# Designing a minibinder against a Bos d 2-like allergen

The target is the Bos d 2-like allergen of Talpa occidentalis, and the binder is a 76-residue minibinder.

Target sequence: MISGEWRTQYIVSTNASMTDEGGPLRVYVREFTCDSKCEAVTVSFYVKTPECQLLSVVGTLTSDDIYTTDFSGQNYFQFLHVSKDFMVIYIKNVNGDSVTEIMEAFARKQETLTDQQVDAYYRMSERRGISPQNAQYIPPNDICPQ

Starting binder: MKKAKAIKVVDAAKPDSTEGLDQLYSAAYEELKKNGASEKDLSKYNYFFDKVEAAWTEKGEKPEKVLKKMRDFLLQ

This is the structural model for those sequences.
Amino acid sequence: MISGEWRTQYIVSTNASMTDEGGPLRVYVREFTCDSKCEAVTVSFYVKTPECQLLSVVGTLTSDDIYTTDFSGQNYFQFLHVSKDFMVIYIKNVNGDSVTEIMEAFARKQETLTDQQVDAYYRMSERRGISPQNAQYIPPNDICPQ
Amino acid sequence: MKKAKAIKVVDAAKPDSTEGLDQLYSAAYEELKKNGASEKDLSKYNYFFDKVEAAWTEKGEKPEKVLKKMRDFLLQ
């Protein structure tokens, strides 16, 4: 269920300058690809600075459902919810002394999230002390190749 | 980790809505934190609770099953 085409719908974080447009953690997801056991997950995504550039990273499963990868620092991420049409990921980015916690929600390509799914994303964010009132709806800003 | 007060919160709870479930989450979380739960323990509780909420909202689990799951988690 993790593998396939996904599109970033919402981003919220503890440090808006990192995840706002132009920030080093502002990404536009395109695809997740698990290996056979999902112990390695390849994530392909665009960054825009100012041109769209397609990148990919590999997250490696450690213990306790946490994946690690390098991208603008060290990242520790968990799949908090995964279904056919809805995914939520928590990310902790550590870059020098800077720590940014991020909640992202995803829908499949050309789909949107239901109100119930958005509400679930908001509750997951609140549980982690990340105010969903600061969440950004991404699709209008995602002008990179589909 | 001392969980006795958090278990008392769960045993007294009667959630009948998503809002009530959130209130139960918050009350138990605060009792765990007050009683010395580590950041790692609280993160495990949050991850566990994401699954409880999905079972309630997506699969229609009854409130007594939700409370049993929370109690069992806290007794580990």

Every structure and binding outcome here is a computational prediction, and none has been measured.

## 1. Asn46Trp

Might Asn46Trp, in the binder's third helix, make it a weaker binder of the target? Yes, it is predicted to be far weaker.

In the starting design, Asn46 rests against the target's Arg127 and forms a hydrogen bond with its backbone. The mutant has no reliably predicted position on the target. A bulky indole probably cannot reproduce the close fit of a small amide against the main chain. The starting design remains the running best.

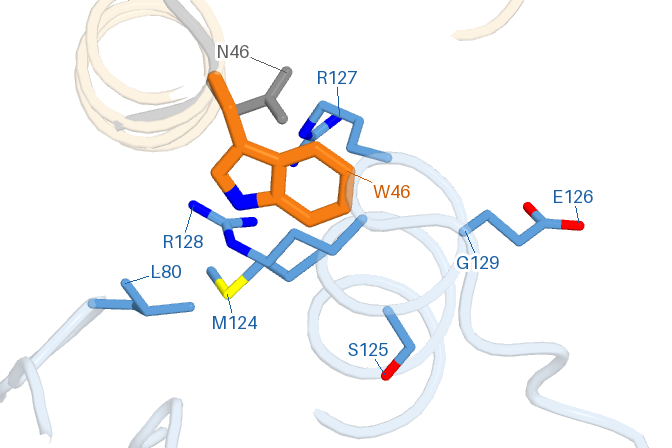
Asn46Trp is overlaid on the earlier pose near the target's Arg127 and Arg128, with the old side chain in gray, the new one in orange and target residues in blue. Each close-up shows one of several predicted models, with close polar atoms joined by dashes; the discussion ignores those that don't recur across predictions.

## 2. Glu58Arg

How would you classify the effect of Glu58Arg, farther along the same helix: enhancing, neutral or detrimental? It is predicted to be strongly detrimental.

The binder's Glu58 lies against His81, on a strand of the target, and makes a hydrogen bond to it. With arginine there, no convincing complex emerges. The swap replaces an acid with a longer, positive side chain, which plausibly makes a poor neighbour for the histidine. Glu58 stays.

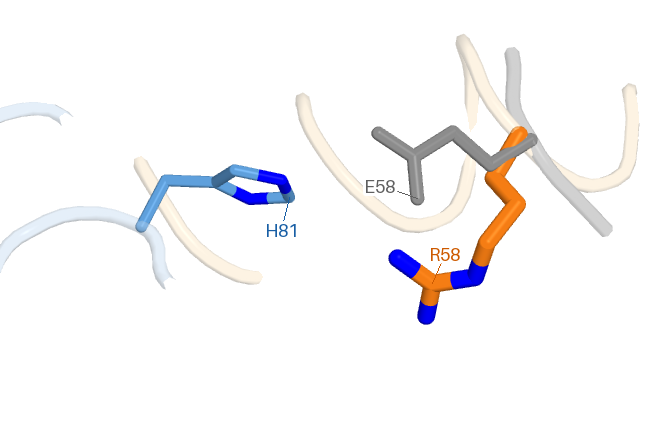
Glu58Arg is shown beside the target's His81.

## 3. Asp50Leu

Would you expect the Asp50Leu mutant to bind less well than the running best? Yes, much weaker binding is expected.

Asp50, in the middle of the binder's third helix, forms salt bridges with the target's Arg127 and Arg128. Leucine branches in the same way as aspartate but has no charge to offer these arginines, which may be why the mutant's placement becomes uncertain. The swap is dropped.

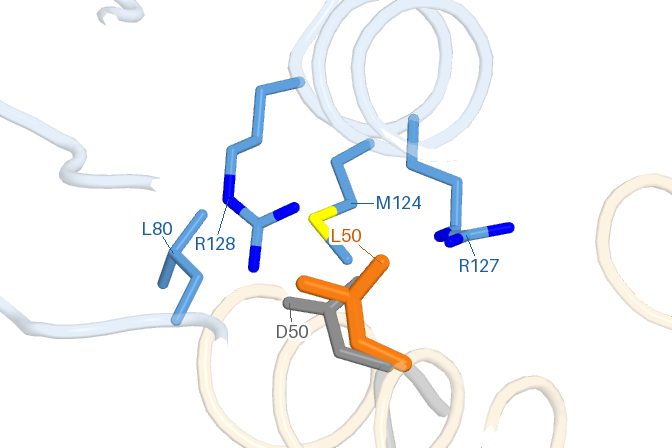
Asp50Leu is overlaid on the earlier pose among the target's Leu80, Met124, Arg127 and Arg128.

## 4. Asp50Glu

And does Asp50Glu, at the same position, weaken the binder? Yes, predicted binding falls a long way.

Glutamate keeps the negative charge and adds just one methylene, yet the model cannot dock this mutant with any confidence. Charge alone is evidently not enough. The salt bridges to the target's Arg127 and Arg128 seem to need a carboxylate held at aspartate's shorter reach, so Asp50 is retained.

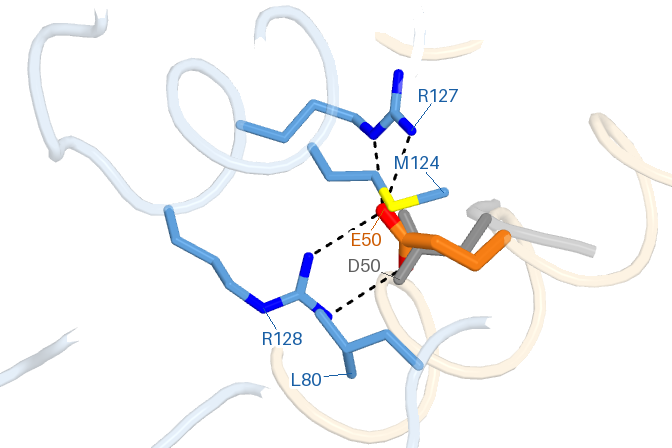
Asp50Glu is shown with the target's Leu80, Met124, Arg127 and Arg128.

## 5. Glu53Thr

Is Glu53Thr enhancing, neutral or detrimental? The prediction is detrimental, by a wide margin.

The binder's Glu53 sits one helical turn beyond Asp50. It lies along the target's Arg123 and pairs its charge with both Arg123 and Arg127. Threonine is short and neutral, so it presumably can neither span the gap nor balance the charge, and the mutant finds no dependable binding mode. The running best is unchanged.

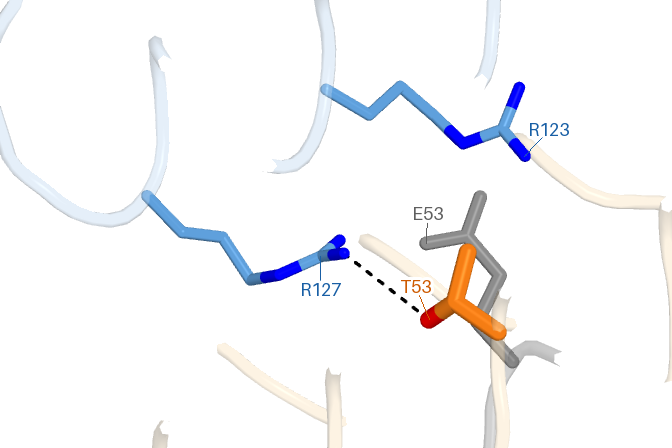
Glu53Thr is shown with the target's Arg123 and Arg127.

## 6. Glu53Ser

Should we expect poorer binding from Glu53Ser than from the running best? Yes, far poorer binding is predicted.

Serine lacks threonine's branching and generally sits more easily in a helix, but the complex is again poorly defined. The likelier problem is therefore what both swaps remove: a long acid that reaches the target's Arg123 and Arg127. Glu53 stays in place.

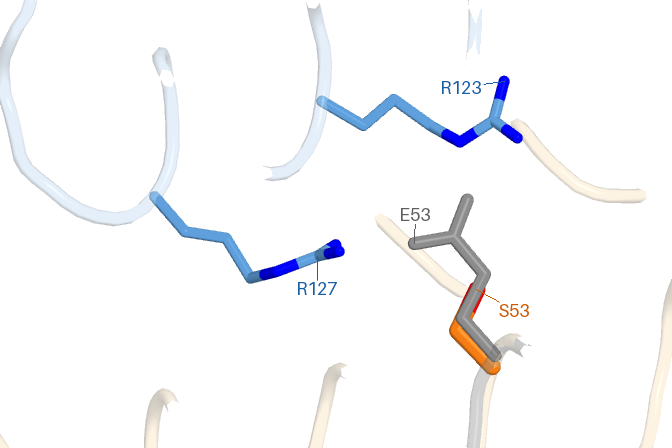
Glu53Ser is overlaid on the earlier pose beside the target's Arg123 and Arg127.

## 7. Tyr47Lys

Could Tyr47Lys, also in the third helix, make for a weaker binder? Yes, the computed binding is weaker.

The binder's Tyr47 touches the target's Leu80 and Asp65, and has a hydrogen bond to the latter. Lysine could in principle pair with that aspartate, but the mutant yields no trustworthy pose. A flexible, charged chain may be a poor substitute for the broad face of tyrosine. The starting design is still the running best.

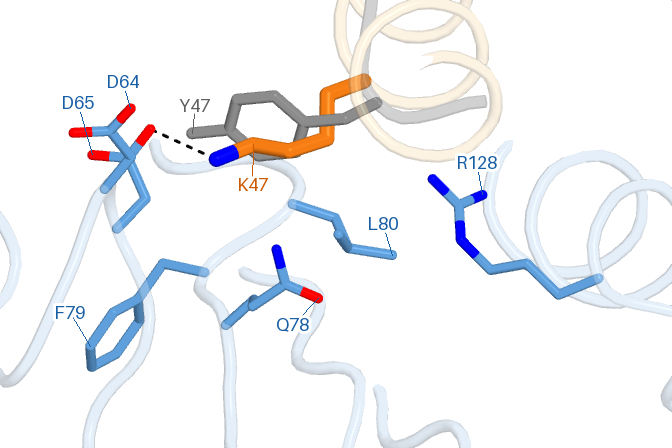
Tyr47Lys is shown near the target's Asp64, Asp65, Gln78 and Leu80.

## 8. Tyr25His

Where does Tyr25His, in the binder's second helix, fall: enhancing, neutral or detrimental? It is predicted to be enhancing.

Tyr25 leans on the target's Arg127 and hydrogen-bonds to its backbone. The smaller His25 keeps the packing without that bond. Elsewhere, the binder's Lys40 gains a salt bridge to the target's Asp64, while the binder's Tyr47 loses its hydrogen bond to Asp65.

The smaller ring may let the binder settle a little differently, although the local contacts do not explain the gain. Tyr25His is carried forward into the new running best.

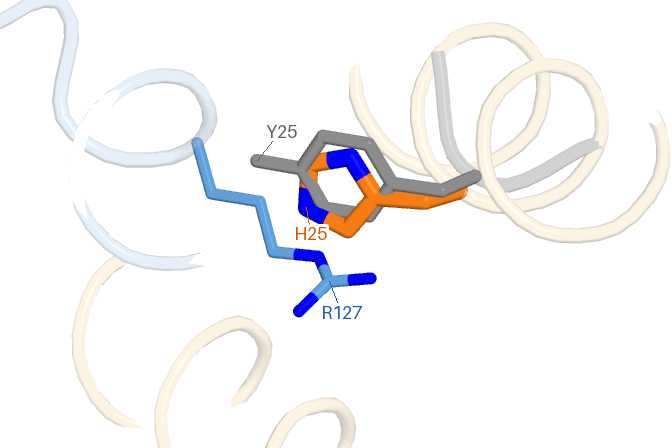
Tyr25His is shown against the target's Arg127.

## 9. Tyr47Phe

Would the Tyr47Phe mutant be expected to bind less well than this running best? Yes, weaker binding is expected.

Phenylalanine rests on the target's Leu80 just as tyrosine does. What disappears is a hydrogen bond from the binder's Lys51 to the backbone of Leu80. Since Tyr47 has already lost its bond to the target's Asp65, that bond cannot account for the difference. The hydroxyl may instead help indirectly, by positioning the helix against the target's strand. Tyr47 is kept.

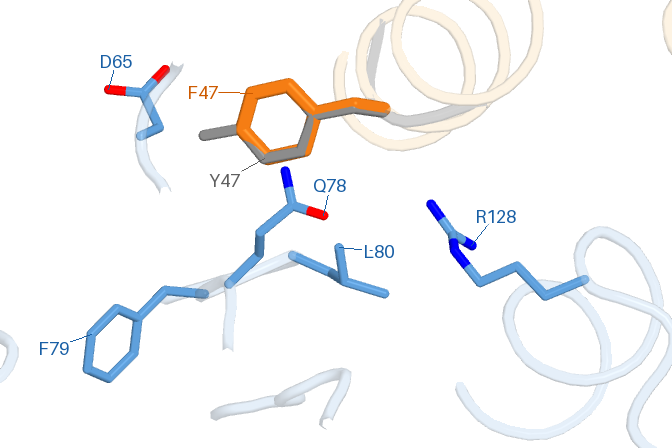
Tyr47Phe is shown with the target's Asp65, Gln78, Phe79 and Leu80.

## 10. Asp22Gln

What about Asp22Gln, in the second helix: does it weaken the binder? Yes, it is modelled as a weaker binder.

The binder's Asp22 touches the target's Arg123 and makes a salt bridge with Arg127. Glutamine can form hydrogen bonds but carries no charge, and the mutant's position on the target is left in doubt. This suggests that the arginines favor an acid here too. The swap is set aside.

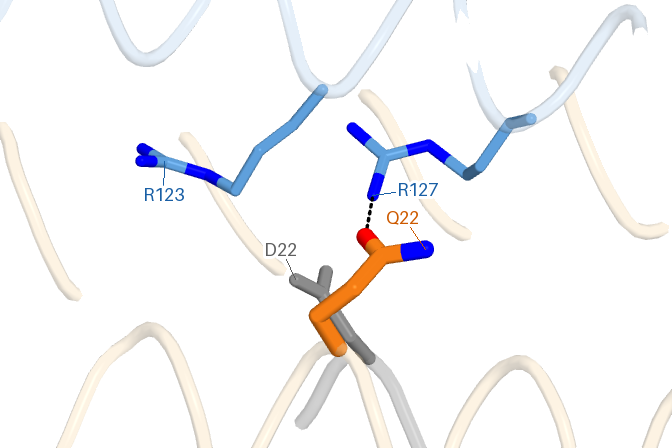
Asp22Gln is shown with the target's Arg123 and Arg127.

## 11. Thr57Trp

Would you call Thr57Trp, late in the third helix, enhancing, neutral or detrimental? It is strongly enhancing in the prediction.

The binder's Thr57 contributes only a hydrogen bond from its backbone to the target's Gln116. Trp57 preserves this and spreads its indole across His81 and Phe86 on the target's strands and Gln116, Gln117 and Ala120 on the adjoining helix. Next door, the binder's Glu58 picks up a hydrogen bond to the target's Ser83.

The large ring appears to fill a partly hydrophobic space between sheet and helix that threonine leaves empty. Thr57Trp joins Tyr25His in the running best.

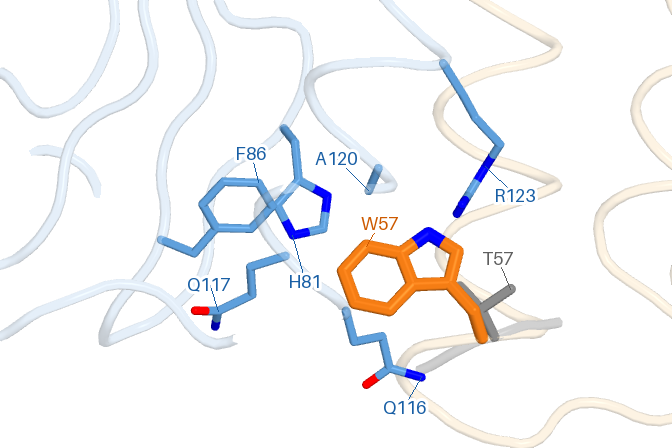
Thr57Trp is shown among the target's His81, Phe86, Gln116, Gln117 and Ala120.

## 12. Asp50Asn+Glu58Gln

Is Asp50Asn+Glu58Gln predicted to bind less well than the running best? Yes, much weaker binding is predicted.

At this stage the binder's Asp50 touches the target's Met124 as well as pairing with Arg127 and Arg128, while Glu58 hydrogen-bonds to the target's His81 and Ser83. Each swap turns an acid into an amide of nearly the same shape, and no stable arrangement is predicted for the complex. Losing the charge at position 50 is a plausible cause, but the two effects cannot be separated. Neither swap is kept.

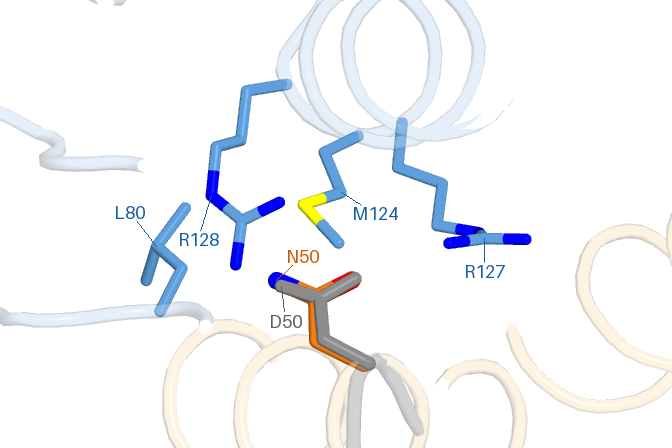
Asp50Asn, from the double mutant, is overlaid on the earlier pose near the target's Met124, Arg127 and Arg128.

## 13. Tyr47Ser

Might Tyr47Ser leave us with a weaker binder? Yes, its predicted binding is weaker.

In the running best, Tyr47 lies across the target's Asp65, Gln78 and Leu80. Serine only grazes the target's Gln78 and Arg128. The binder's Lys51 again loses its hydrogen bond to the Leu80 backbone, and Trp57 comes away from the target's His81.

With lysine, phenylalanine and serine all predicted to fall short, this position seems to need ring and hydroxyl together. Tyr47 remains.

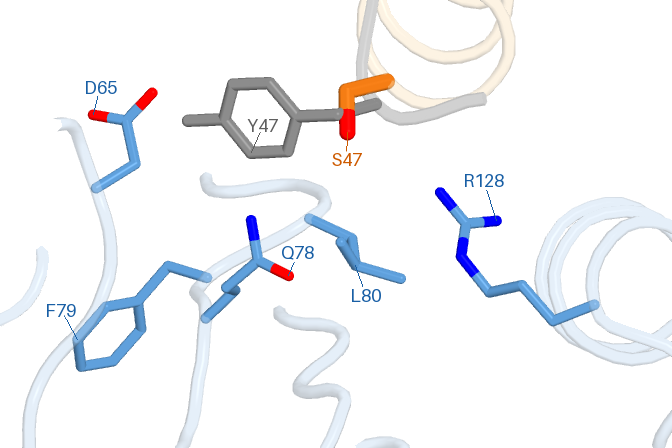
Tyr47Ser is shown with the target's Asp65, Gln78, Leu80 and Arg128.

## 14. Ala13Gly

Does Ala13Gly, in a loop of the binder, count as enhancing, neutral or detrimental? It is neutral, with predicted binding about the same.

Neither alanine nor glycine makes lasting contact with the target here. Removing a methyl group from a loop away from the interface probably gives the target little to respond to. The running best keeps Ala13.

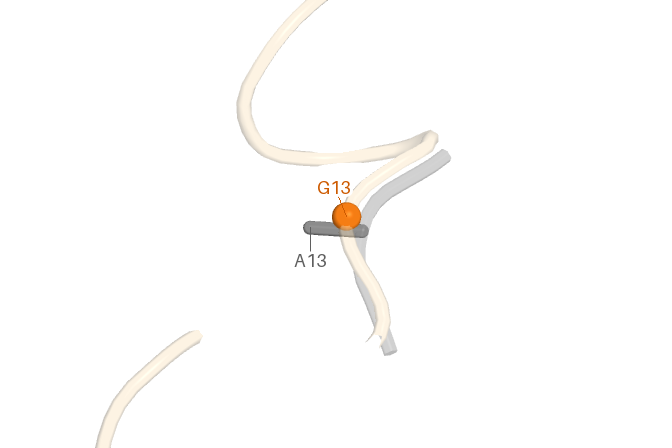
Ala13Gly is shown with no target residue near enough to be drawn.

## 15. Glu58Asp

Is the Glu58Asp mutant expected to bind less well than the running best? No, comparable binding is predicted.

The binder's Glu58 reaches the target's His81 and Ser83 with hydrogen bonds, whereas the shorter aspartate just brushes His81. The binder's Trp57 also loses touch with the target's Gln117. These contacts therefore look dispensable, at least while position 58 stays acidic. With nothing gained, Glu58 is retained.

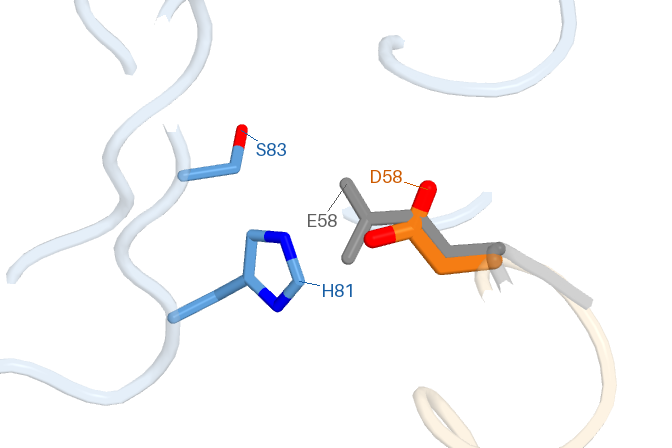
Glu58Asp is shown beside the target's His81 and Ser83.

## 16. Asp50Phe

Can you tell whether Asp50Phe makes the binder weaker? It does, and by a large margin in the prediction.

A phenyl ring might conceivably build on Asp50's contact with the target's Met124, but it gives up the salt bridges to Arg127 and Arg128, and the mutant cannot be placed reliably. Taken with the leucine and glutamate results, this points to a site that needs both small size and negative charge. The running best stands.

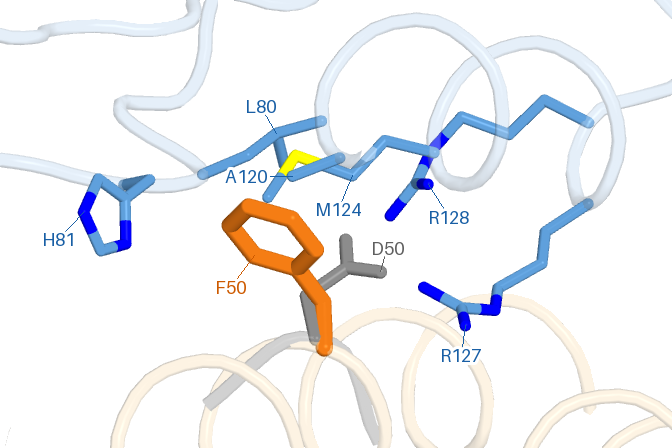
Asp50Phe is overlaid on the earlier pose among the target's Leu80, Met124, Arg127 and Arg128.

## 17. Ile7Leu+Asp22Glu

How should Ile7Leu+Asp22Glu be classed: enhancing, neutral or detrimental? The pair is predicted to be enhancing.

Position 7, in the binder's first helix, has no persistent contact with the target as either isoleucine or leucine. At position 22, aspartate touches the target's Arg123 but forms a salt bridge only with Arg127, while glutamate keeps both contacts and adds a salt bridge to Arg123. The binder's Asn46 also gains packing against Arg127.

The longer acid offers a reasonable explanation, especially as glutamine, similar in length but neutral, is predicted to weaken binding. Still, neither swap is tested alone, and Leu7 could contribute through the binder's fold. Both enter the running best.

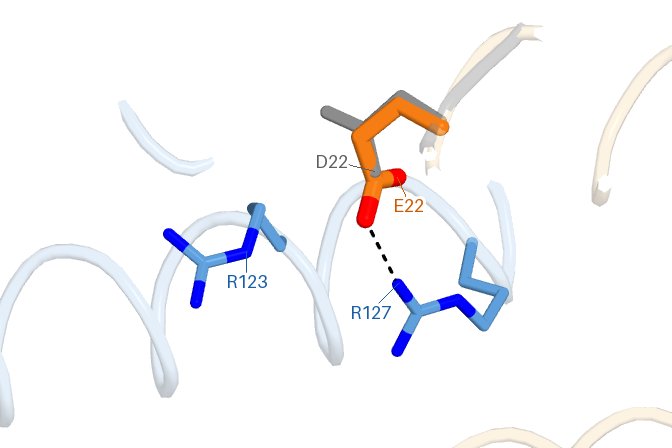
Asp22Glu, from the double mutant, is shown with the target's Arg123 and Arg127.

## 18. Lys51Glu+Glu58Pro

Should Lys51Glu+Glu58Pro be expected to bind less well than the running best? Yes, far weaker binding is expected.

The binder's Lys51 hydrogen-bonds to the backbone of the target's Phe79 and Leu80, and Glu58 to the target's His81 and Ser83. The double mutant has no well-defined binding mode. A glutamate side chain cannot donate hydrogen bonds as lysine does, and proline both removes an acid and may distort the helix beside Trp57. Either swap could be responsible, and both are dropped.

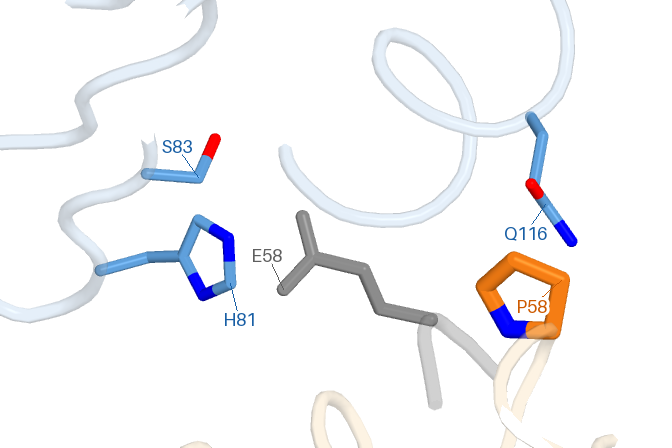
Glu58Pro, from the double mutant, is overlaid on the earlier pose near the target's His81, Ser83 and Gln116.

## 19. Glu58Lys

Would Glu58Lys make this a weaker binder of the target? Yes, the computed binding is much weaker.

The binder's Glu58 sits near the like charge of the target's Asp85, so a lysine could look attractive. Yet Lys58 forms no salt bridge there and scarcely meets the target's His81 and Ser83, while the binder's Trp57 slips off Gln117.

Aspartate gives up much the same contacts without a predicted cost, so those losses do not explain the drop. What lysine shares with arginine is a long, positive side chain, which this site appears to disfavor. Glu58 stays.

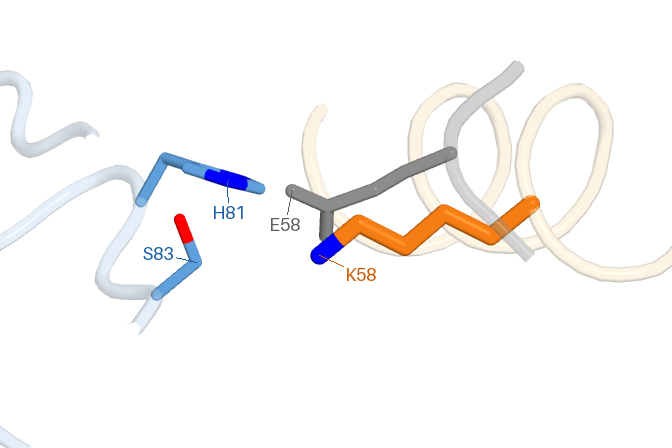
Glu58Lys is shown beside the target's His81 and Ser83.

## What this target wants from a binder

The best design overall is mutant 17, which carries Ile7Leu+Asp22Glu+Tyr25His+Thr57Trp. It is predicted to bind far better than the starting design, with a confidently modelled interface.

Final binder: MKKAKALKVVDAAKPDSTEGLEQLHSAAYEELKKNGASEKDLSKYNYFFDKVEAAWWEKGEKPEKVLKKMRDFLLQ

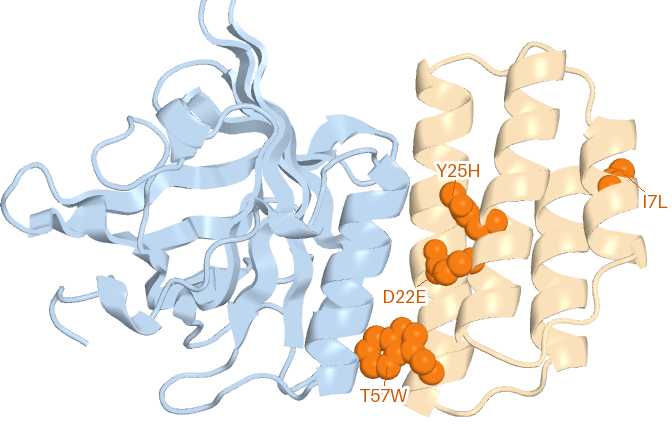
The final complex is shown with the target in pale blue, the binder in pale orange and the side chains that differ from the start as orange spheres.

The predictions favor acids of the right length facing the target's Arg123, Arg127 and Arg128. On the binder, that means a short aspartate at position 50, a glutamate at 53 and an acid at 22, where glutamate arrives together with Leu7. The binder's His25, Asn46 and Phe49 close around Arg127, and Thr18 rests against Arg123.

They also favor a large aromatic side chain at binder position 57, where tryptophan covers the surface between the target's His81, Phe86 and Ala120 and brings the largest predicted gain. Beside it, position 58 accepts either acid. Tyrosine is preferred at 47, against the target's Asp65, Gln78 and Leu80. The binder's Lys51 bonds to the backbone of the target's Phe79 and Leu80, and Lys40 and Lys44 pair with the target's Asp64, though none of these lysines is tested alone.

The changes to avoid, according to the predictions, are tryptophan at binder position 46, a longer or hydrophobic side chain at 50, neutral replacements for the acids at 22 and 53, loss of tyrosine's ring or hydroxyl at 47, and a positive charge at 58.